The target is human probable carboxypeptidase X1 (CPXM1).

Target sequence: TGCPPLGLESLRVSDSRLEASSSQSFGLGPHRGRLNIQSGLEDGDLYDGAWCAEEQDADPWFQVDAGHPTRFSGVITQGRNSVWRYDWVTSYKVQFSNDSRTWWGSRNHSSGMDAVFPANSDPETPVLNLLPEPQVARFIRLLPQTWLQGGAPCLRAEILAC

Starting nanobody, numbered sequentially along the chain: EVQLLESGGGEVQPGGSLRLSCAASGFTFSLYGISWYRQAPGKQREWVSKIWTGGRTMYAESVKGRFTISRDNAKNTLYLQMSSLRAEDTAVYYCARHEYPRGYDAFDIWGQGTLVTVKP

Predicted structure:
């Protein structure tokens, strides 16, 4: 009845189809921005529990290439649940593209402006946002707008599509 | 301003016990893993114990079974309960906030330390 996941969590969407504006380190790269991914447990582990943009990134985004035209219907986000540090995005916008060059936003139909979705308030609890209207596109971007004060924009995500 | 302040050090006899505290301010304590380190006279600083964001603990082999790390997030305070103290535990004890995967020298904050002396 609901639209199924695109496959970030399940790894159906390969790492090569995930991209970001910046990353704090390899262990916080876009390949870690998958719903329910878990951090390493020891100091030598080079894999953390989310994607995190650089703190100085003024325009952070996380991008998924679905590989073909896809009807996107929703987004699920989690924060960074890491043995080293917790962080989370508290709101984001969503953009779409067919060619990764020209982008359009999910709109708030009552105001006509870009929709801003309430995101997370803790490191683990998933938050679902249905798009006001499903969009057919190849690429989808999440654009963090606000995040934990004193932290960085960090998230894990799953995309719903049908 | 980010600060860490250790307290609770003092003199104790072998086999005795002490409880160290580390008061944190200027950051959201509950969001970070925190460690204890110590430095004996003439030696390099060594790691003692770590408590991670979710409460998991780790201990250096030399203190396992004798020391217990804990945290009280409501009070922004880290603790080290030391028991069965030995002369080799004499050191200045520090608490430190570290970030993965930066190592010990990156953007970490250290306290000024508290001295523990185990008398013969």
């Amino acid at each position: 009845t609901g639209c199924p996941p695109l496959g970030l969590e399940s790894l159906r969407v390969s790492d090569s189809r995930l991209e970001a504006s910046s990353s704090q380190s390899f262990g916080l790269g876009p390949h870690r921005g998958r719903l329910n991914i878990q951090s390493g447990l020891e100091d030598g582990d080079l894999y953390d529990g989310a994607w995190c943009a650089e703190e100085q990134d003024a325009d952070p985004w996380f991008q998924v290439d679905a590989g073909h035209p896809t009807r996107f219907s929703g987004v699920i986000t989690q924060g960074r649940n890491s043995v080293w540090r917790y962080d989370w995005v508290t709101s984001y916008k969503v953009q779409f593209s067919n060619d990764s060059r020209t982008w359009w936003g999910s709109r708030n139909h009552s105001s006509g402006m870009d929709a801003v979705f309430p995101a997370n308030s803790d490191p683990e609890t998933p938050v679902l946002n249905l798009l006001p209207e499903p969009q057919v596109a190849r690429f989808i971007r999440l654009l963090p707008q606000t995040w934990l004060q004193g932290g960085a924009p960090c998230l894990r995500a799953e995309i719903l599509a049908c | 301003e980010v600060q860490l302040l250790e307290s609770g050090g003092g003199e104790v006899q072998p086999g005795g016990s002490l409880r160290l505290s580390c008061a944190a301010s200027g950051f959201t304590f509950s969001l970070y893993g925190i460690s204890w380190y110590r430095q004996a006279p003439g030696k390099q600083r060594e790691w003692v114990s770590k408590i991670w964001t979710g409460g998991r603990t780790m201990y250096a082999e030399s203190v396992k079974g004798r020391f217990t790390i804990s945290r009280d997030n409501a009070k922004n305070t880290l603790y080290l309960q030391m028991s069965s103290l030995r002369a080799e535990d004499t050191a200045v004890y520090y608490c430190a906030r570290h970030e993965y995967p930066r190592g010990y020298d990156a953007f970490d904050i250290w306290g000024q330390g508290t001295l523990v002396t185990v008398k013969p």

Every structure and outcome here is a computed prediction, and no binding was measured.

## Trial 1: K50H

What does K50H, in the nanobody's CDR2 loop, do?

Computed binding goes down. Neither this variant nor the start can be placed reliably on the target, so contacts cannot explain why. The start remains the parent, the design that receives the next substitution.

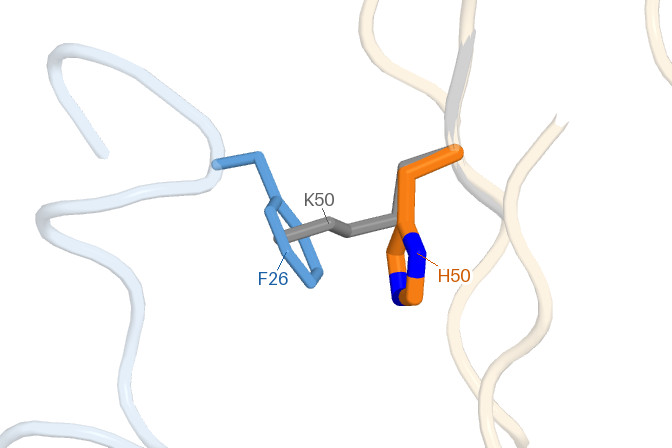
K50H near target Phe26, with the old binder overlaid on the new pose, the old side chain gray, the new one orange and the target blue. These views use one predicted model apiece and draw its polar contacts as dashes; the text counts only contacts that most of the models share.

## Trial 2: Y100H

How does Y100H fare in CDR3?

It gives a poorer predicted binder and is dropped. Histidine has a smaller ring than tyrosine, but with both poses uncertain, the cause is unclear.

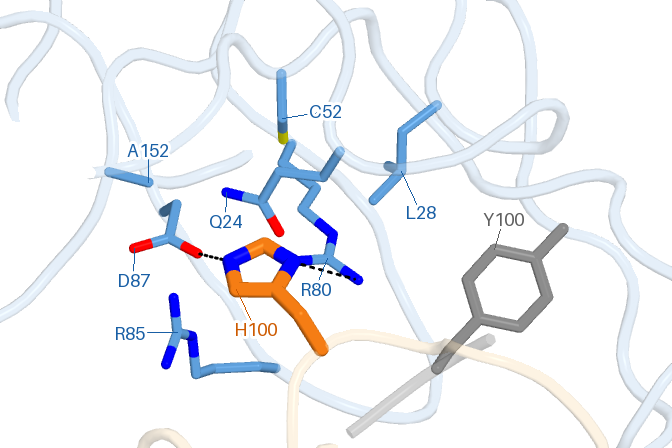
Y100H, old binder overlaid on the new pose, with target residues including Gln24, Leu28, Arg80 and Arg85.

## Trial 3: K50R

What if K50R exchanges one positive side chain for another?

Computed binding goes up, and this variant becomes the parent. The nanobody now adopts a credible pose, with its Arg50 forming a salt bridge to target Asp43. Lysine is also positive, so arginine's longer reach and broad guanidinium group probably matter. The shorter, mostly neutral histidine offers neither.

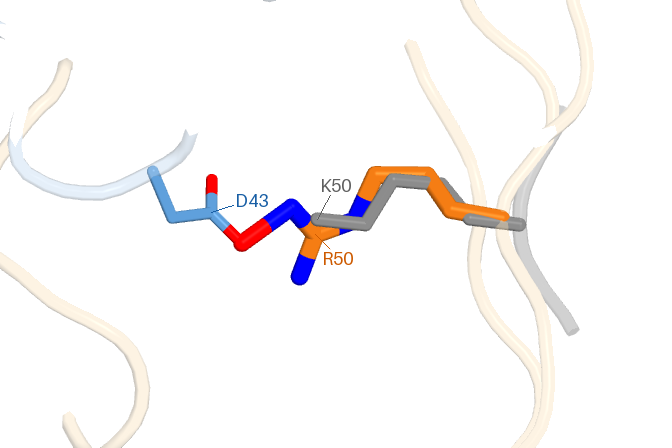
K50R with target Asp43.

## Trial 4: Y104K

What comes of Y104K, which adds a positive charge to CDR3?

It is predicted to be harmful and is not kept. The parent's Tyr104 makes no consistent contact with the target, yet lysine leaves the pose uncertain. No direct interaction accounts for the decline.

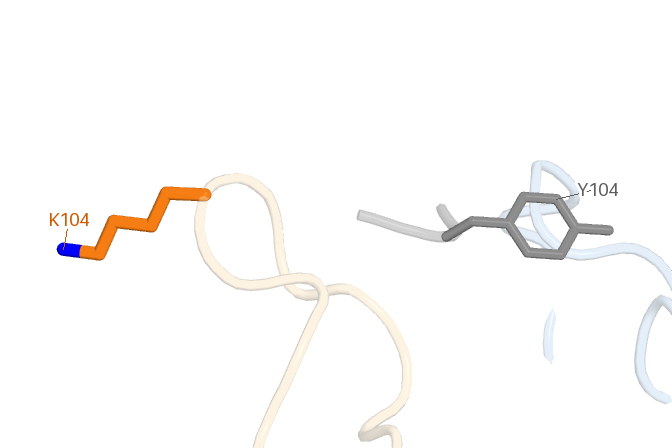
Y104K, old binder overlaid on the new pose, with no target residue near enough to draw.

## Trial 5: T53S

Does T53S, the removal of a methyl group in CDR2, matter?

Computed binding goes down sharply, so threonine stays. The nanobody's Thr53 hydrogen-bonds to the backbone of target Ser82, pairs backbone to backbone with Val83, and rests against Val83, Arg85 and Tyr86. Serine retains the hydroxyl but yields no reliable pose, suggesting that the methyl supplies packing or orients the hydroxyl.

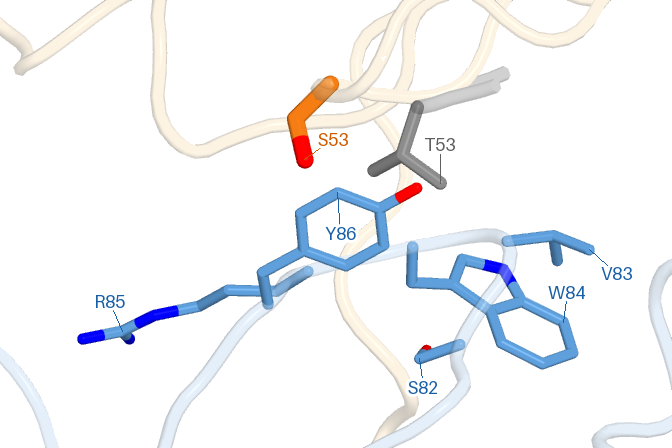
T53S beside the target stretch from Ser82 to Tyr86.

## Trial 6: G33V/R56L

What happens when G33V/R56L puts hydrophobic side chains into CDR1 and CDR2?

The result is a far poorer predicted binder, and both substitutions are discarded. In the parent, Gly33 shares a backbone hydrogen bond with target Trp84, while Arg56 grazes target Leu41. The variant has no dependable pose. Valine might crowd the backbone pairing, but the two substitutions cannot be judged separately.

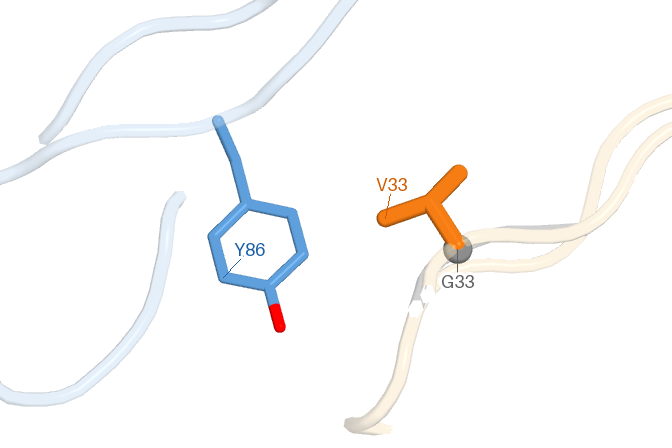
G33V, old binder overlaid on the new pose, with target Tyr86.

## Trial 7: Y100R

How does CDR3 respond to Y100R?

The substitution is predicted to be harmless but brings no clear gain, so the parent stands. Its Tyr100 lies against target Leu28, whereas arginine only brushes Ser25, Leu28, Asp48, Arg80 and Trp84.

Elsewhere, nanobody Thr53 gains packing against target Trp84, and nanobody Leu31 loses it against target Trp88. The nanobody's Glu99 adds a backbone hydrogen bond to target Arg80 but approaches the target's similarly charged Glu55. These changes may cancel out.

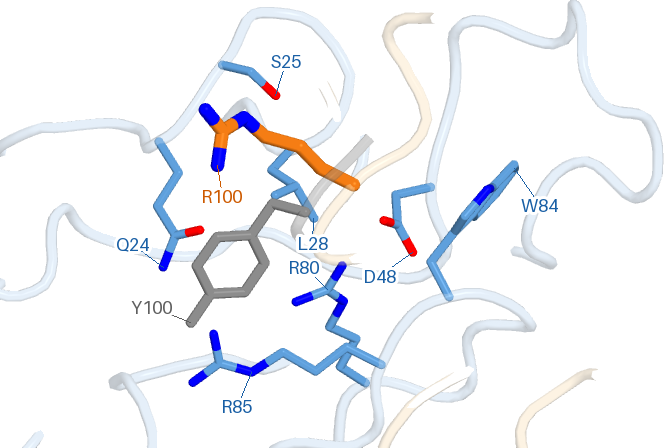
Y100R among target residues including Ser25, Leu28, Asp48, Arg80 and Trp84.

## Trial 8: T53N

Can an amide stand in for threonine, as in T53N?

This variant is a much poorer predicted binder and is set aside. Thr53's hydrogen bonds and packing along the target's Ser82 to Tyr86 loop give way to an uncertain pose. Since serine also fares badly, the site seems to require threonine's branched shape as well as polarity.

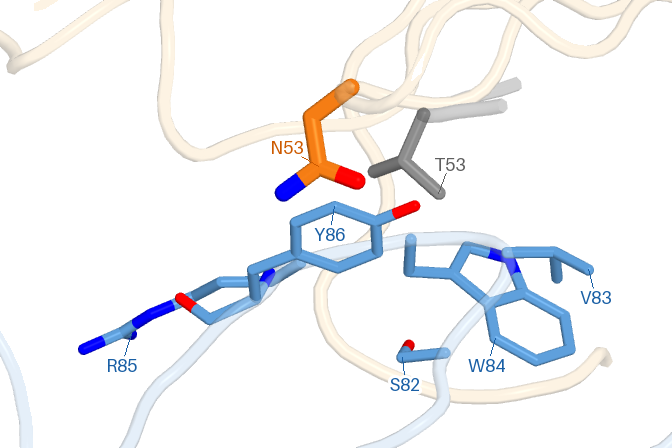
T53N with target Ser82, Val83, Trp84, Arg85 and Tyr86.

## Trial 9: G33A/M58K

What is the effect of G33A/M58K, in CDR1 and CDR2?

The pair is predicted to be helpful and is carried forward. Nanobody Ala33 keeps glycine's backbone hydrogen bond with target Trp84 and adds packing against that residue. Where Met58 only skimmed target Leu41, Lys58 forms a salt bridge with target Asp43.

Nanobody Arg50 also now meets Trp84, and Arg56 hydrogen-bonds to the backbone of Leu41. Thr53 gains a hydrogen bond to the backbone of target Val83 while losing its packing against Arg85. Both the added methyl and the added charge plausibly contribute, but neither is tested alone.

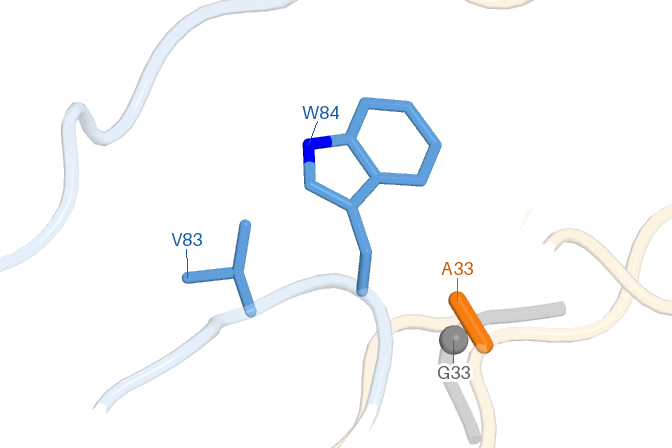
G33A with target Val83 and Trp84.

## Trial 10: R56F

How does an aromatic ring suit CDR2 in R56F?

Computed binding goes down steeply, and arginine is retained. The parent's Arg56 hydrogen-bonds to the backbone of target Leu41, while the variant cannot be placed with confidence. Phenylalanine's side chain has no hydrogen-bond donor, which may explain the loss.

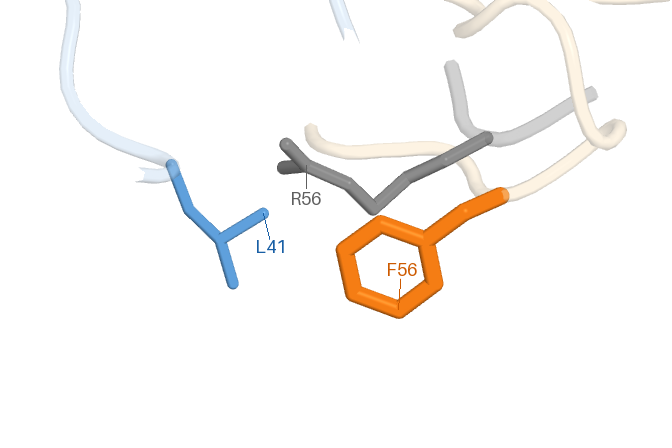
R56F with target Leu41.

## Trial 11: W52R

What if W52R brings another positive charge into CDR2?

It is predicted to be very harmful, and the parent is unchanged. Nanobody Trp52 sits against target Val83 and Trp84, but with arginine no trustworthy pose emerges. A flexible, charged chain is probably a poor substitute for a ring on this hydrophobic patch.

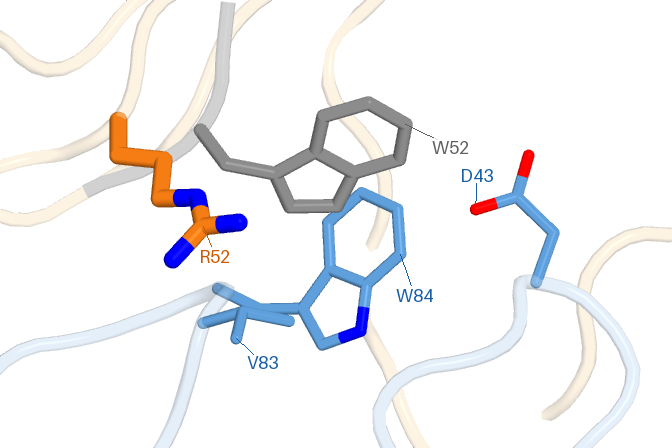
W52R with target Asp43, Val83 and Trp84.

## Trial 12: W52Y

What does W52Y do at the same position?

It makes a far better predicted binder, which becomes the parent. Tyr52 preserves tryptophan's contacts with target Val83 and Trp84 and adds a hydrogen bond to Asp43. Tyrosine appears to suit both surfaces, offering a ring to the hydrophobic patch and a hydroxyl to the carboxylate.

Nanobody Tyr104 also settles against Trp84, while Thr53 regains packing against target Arg85 and loses a hydrogen bond to Tyr86.

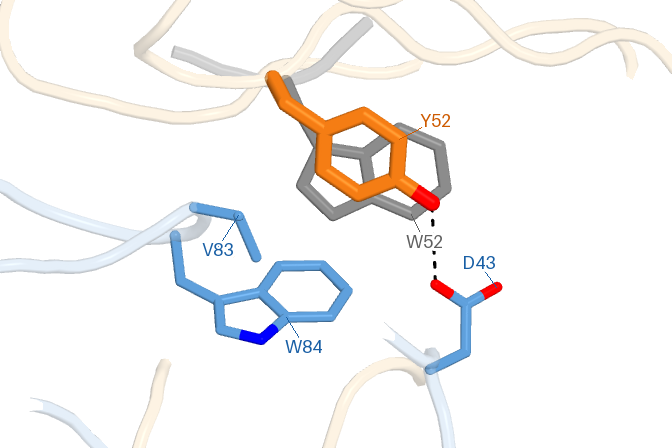
W52Y with target Asp43, Val83 and Trp84.

## Trial 13: L31I

Does L31I, which moves a side-chain branch in CDR1, make a difference?

Computed binding goes down slightly, so leucine stays. Both residues share a backbone hydrogen bond with target Tyr86 and lie against it, but only leucine also reaches Trp88 and Leu148. That lost hydrophobic contact may explain the small cost. Meanwhile, nanobody Tyr32 and Thr53 gain hydrogen bonds to target Arg85 and Tyr86 respectively, and Tyr100 shifts from target Leu28 to Asp87.

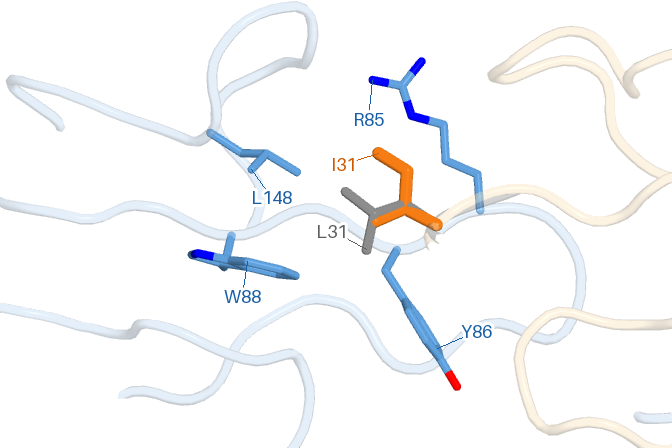
L31I with target Arg85, Tyr86, Trp88 and Leu148.

## Trial 14: S30F

What follows when S30F adds bulk to CDR1?

The variant is a slightly poorer predicted binder and is not adopted. Nanobody Ser30 has no lasting target contact, and phenylalanine merely grazes target Tyr86. The new ring seems to offer little, while nanobody Tyr104 loses its packing against target Trp84.

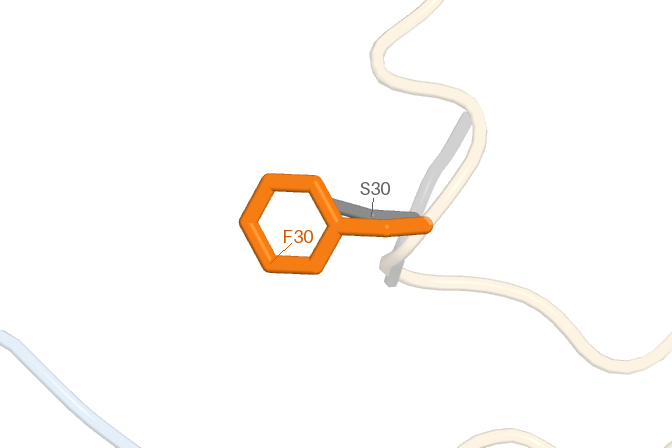
S30F, with no target residue near enough to draw.

## What does CPXM1 want from a binder?

The best design carries G33A/K50R/W52Y/M58K. It is a far better predicted binder than the start, with an interface modelled at moderate confidence.

Its sequence: EVQLLESGGGEVQPGGSLRLSCAASGFTFSLYAISWYRQAPGKQREWVSRIYTGGRTKYAESVKGRFTISRDNAKNTLYLQMSSLRAEDTAVYYCARHEYPRGYDAFDIWGQGTLVTVKP

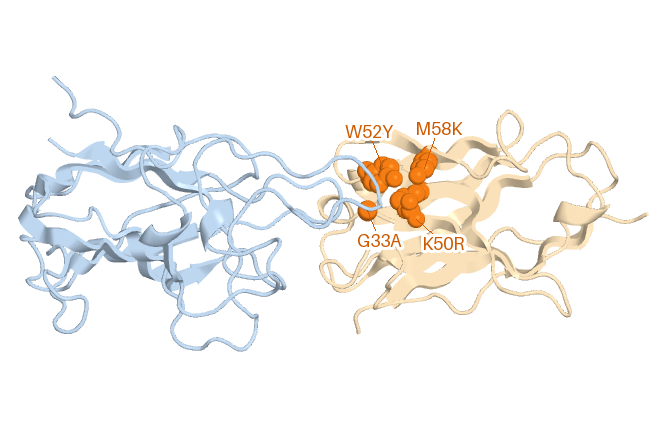
The final complex, with the target pale blue, the nanobody pale orange and side chains that differ from the start as orange spheres.

The predictions favor positive charges and hydrogen-bond donors around target Asp43, supplied by the nanobody's Arg50, Lys58 and Tyr52. They also favor a close fit along the target's Ser82 to Tyr86 loop, where nanobody Leu31, Ala33 and Thr53 combine backbone hydrogen bonds with packing. Target Trp84 is a hub, touched by nanobody Ala33, Arg50, Tyr52, Thr53, His98, Tyr100 and Tyr104.

On the nanobody, the predicted preferences are leucine at 31, probably a small residue at 33, arginine at 50, a hydroxyl-bearing ring at 52, threonine at 53, a hydrogen-bond donor at 56 and probably a positive charge at 58. The predictions argue most strongly against serine or asparagine at 53, arginine at 52, phenylalanine at 56 and the G33V/R56L pair. They also disfavor histidine at 50 or 100 and lysine at 104.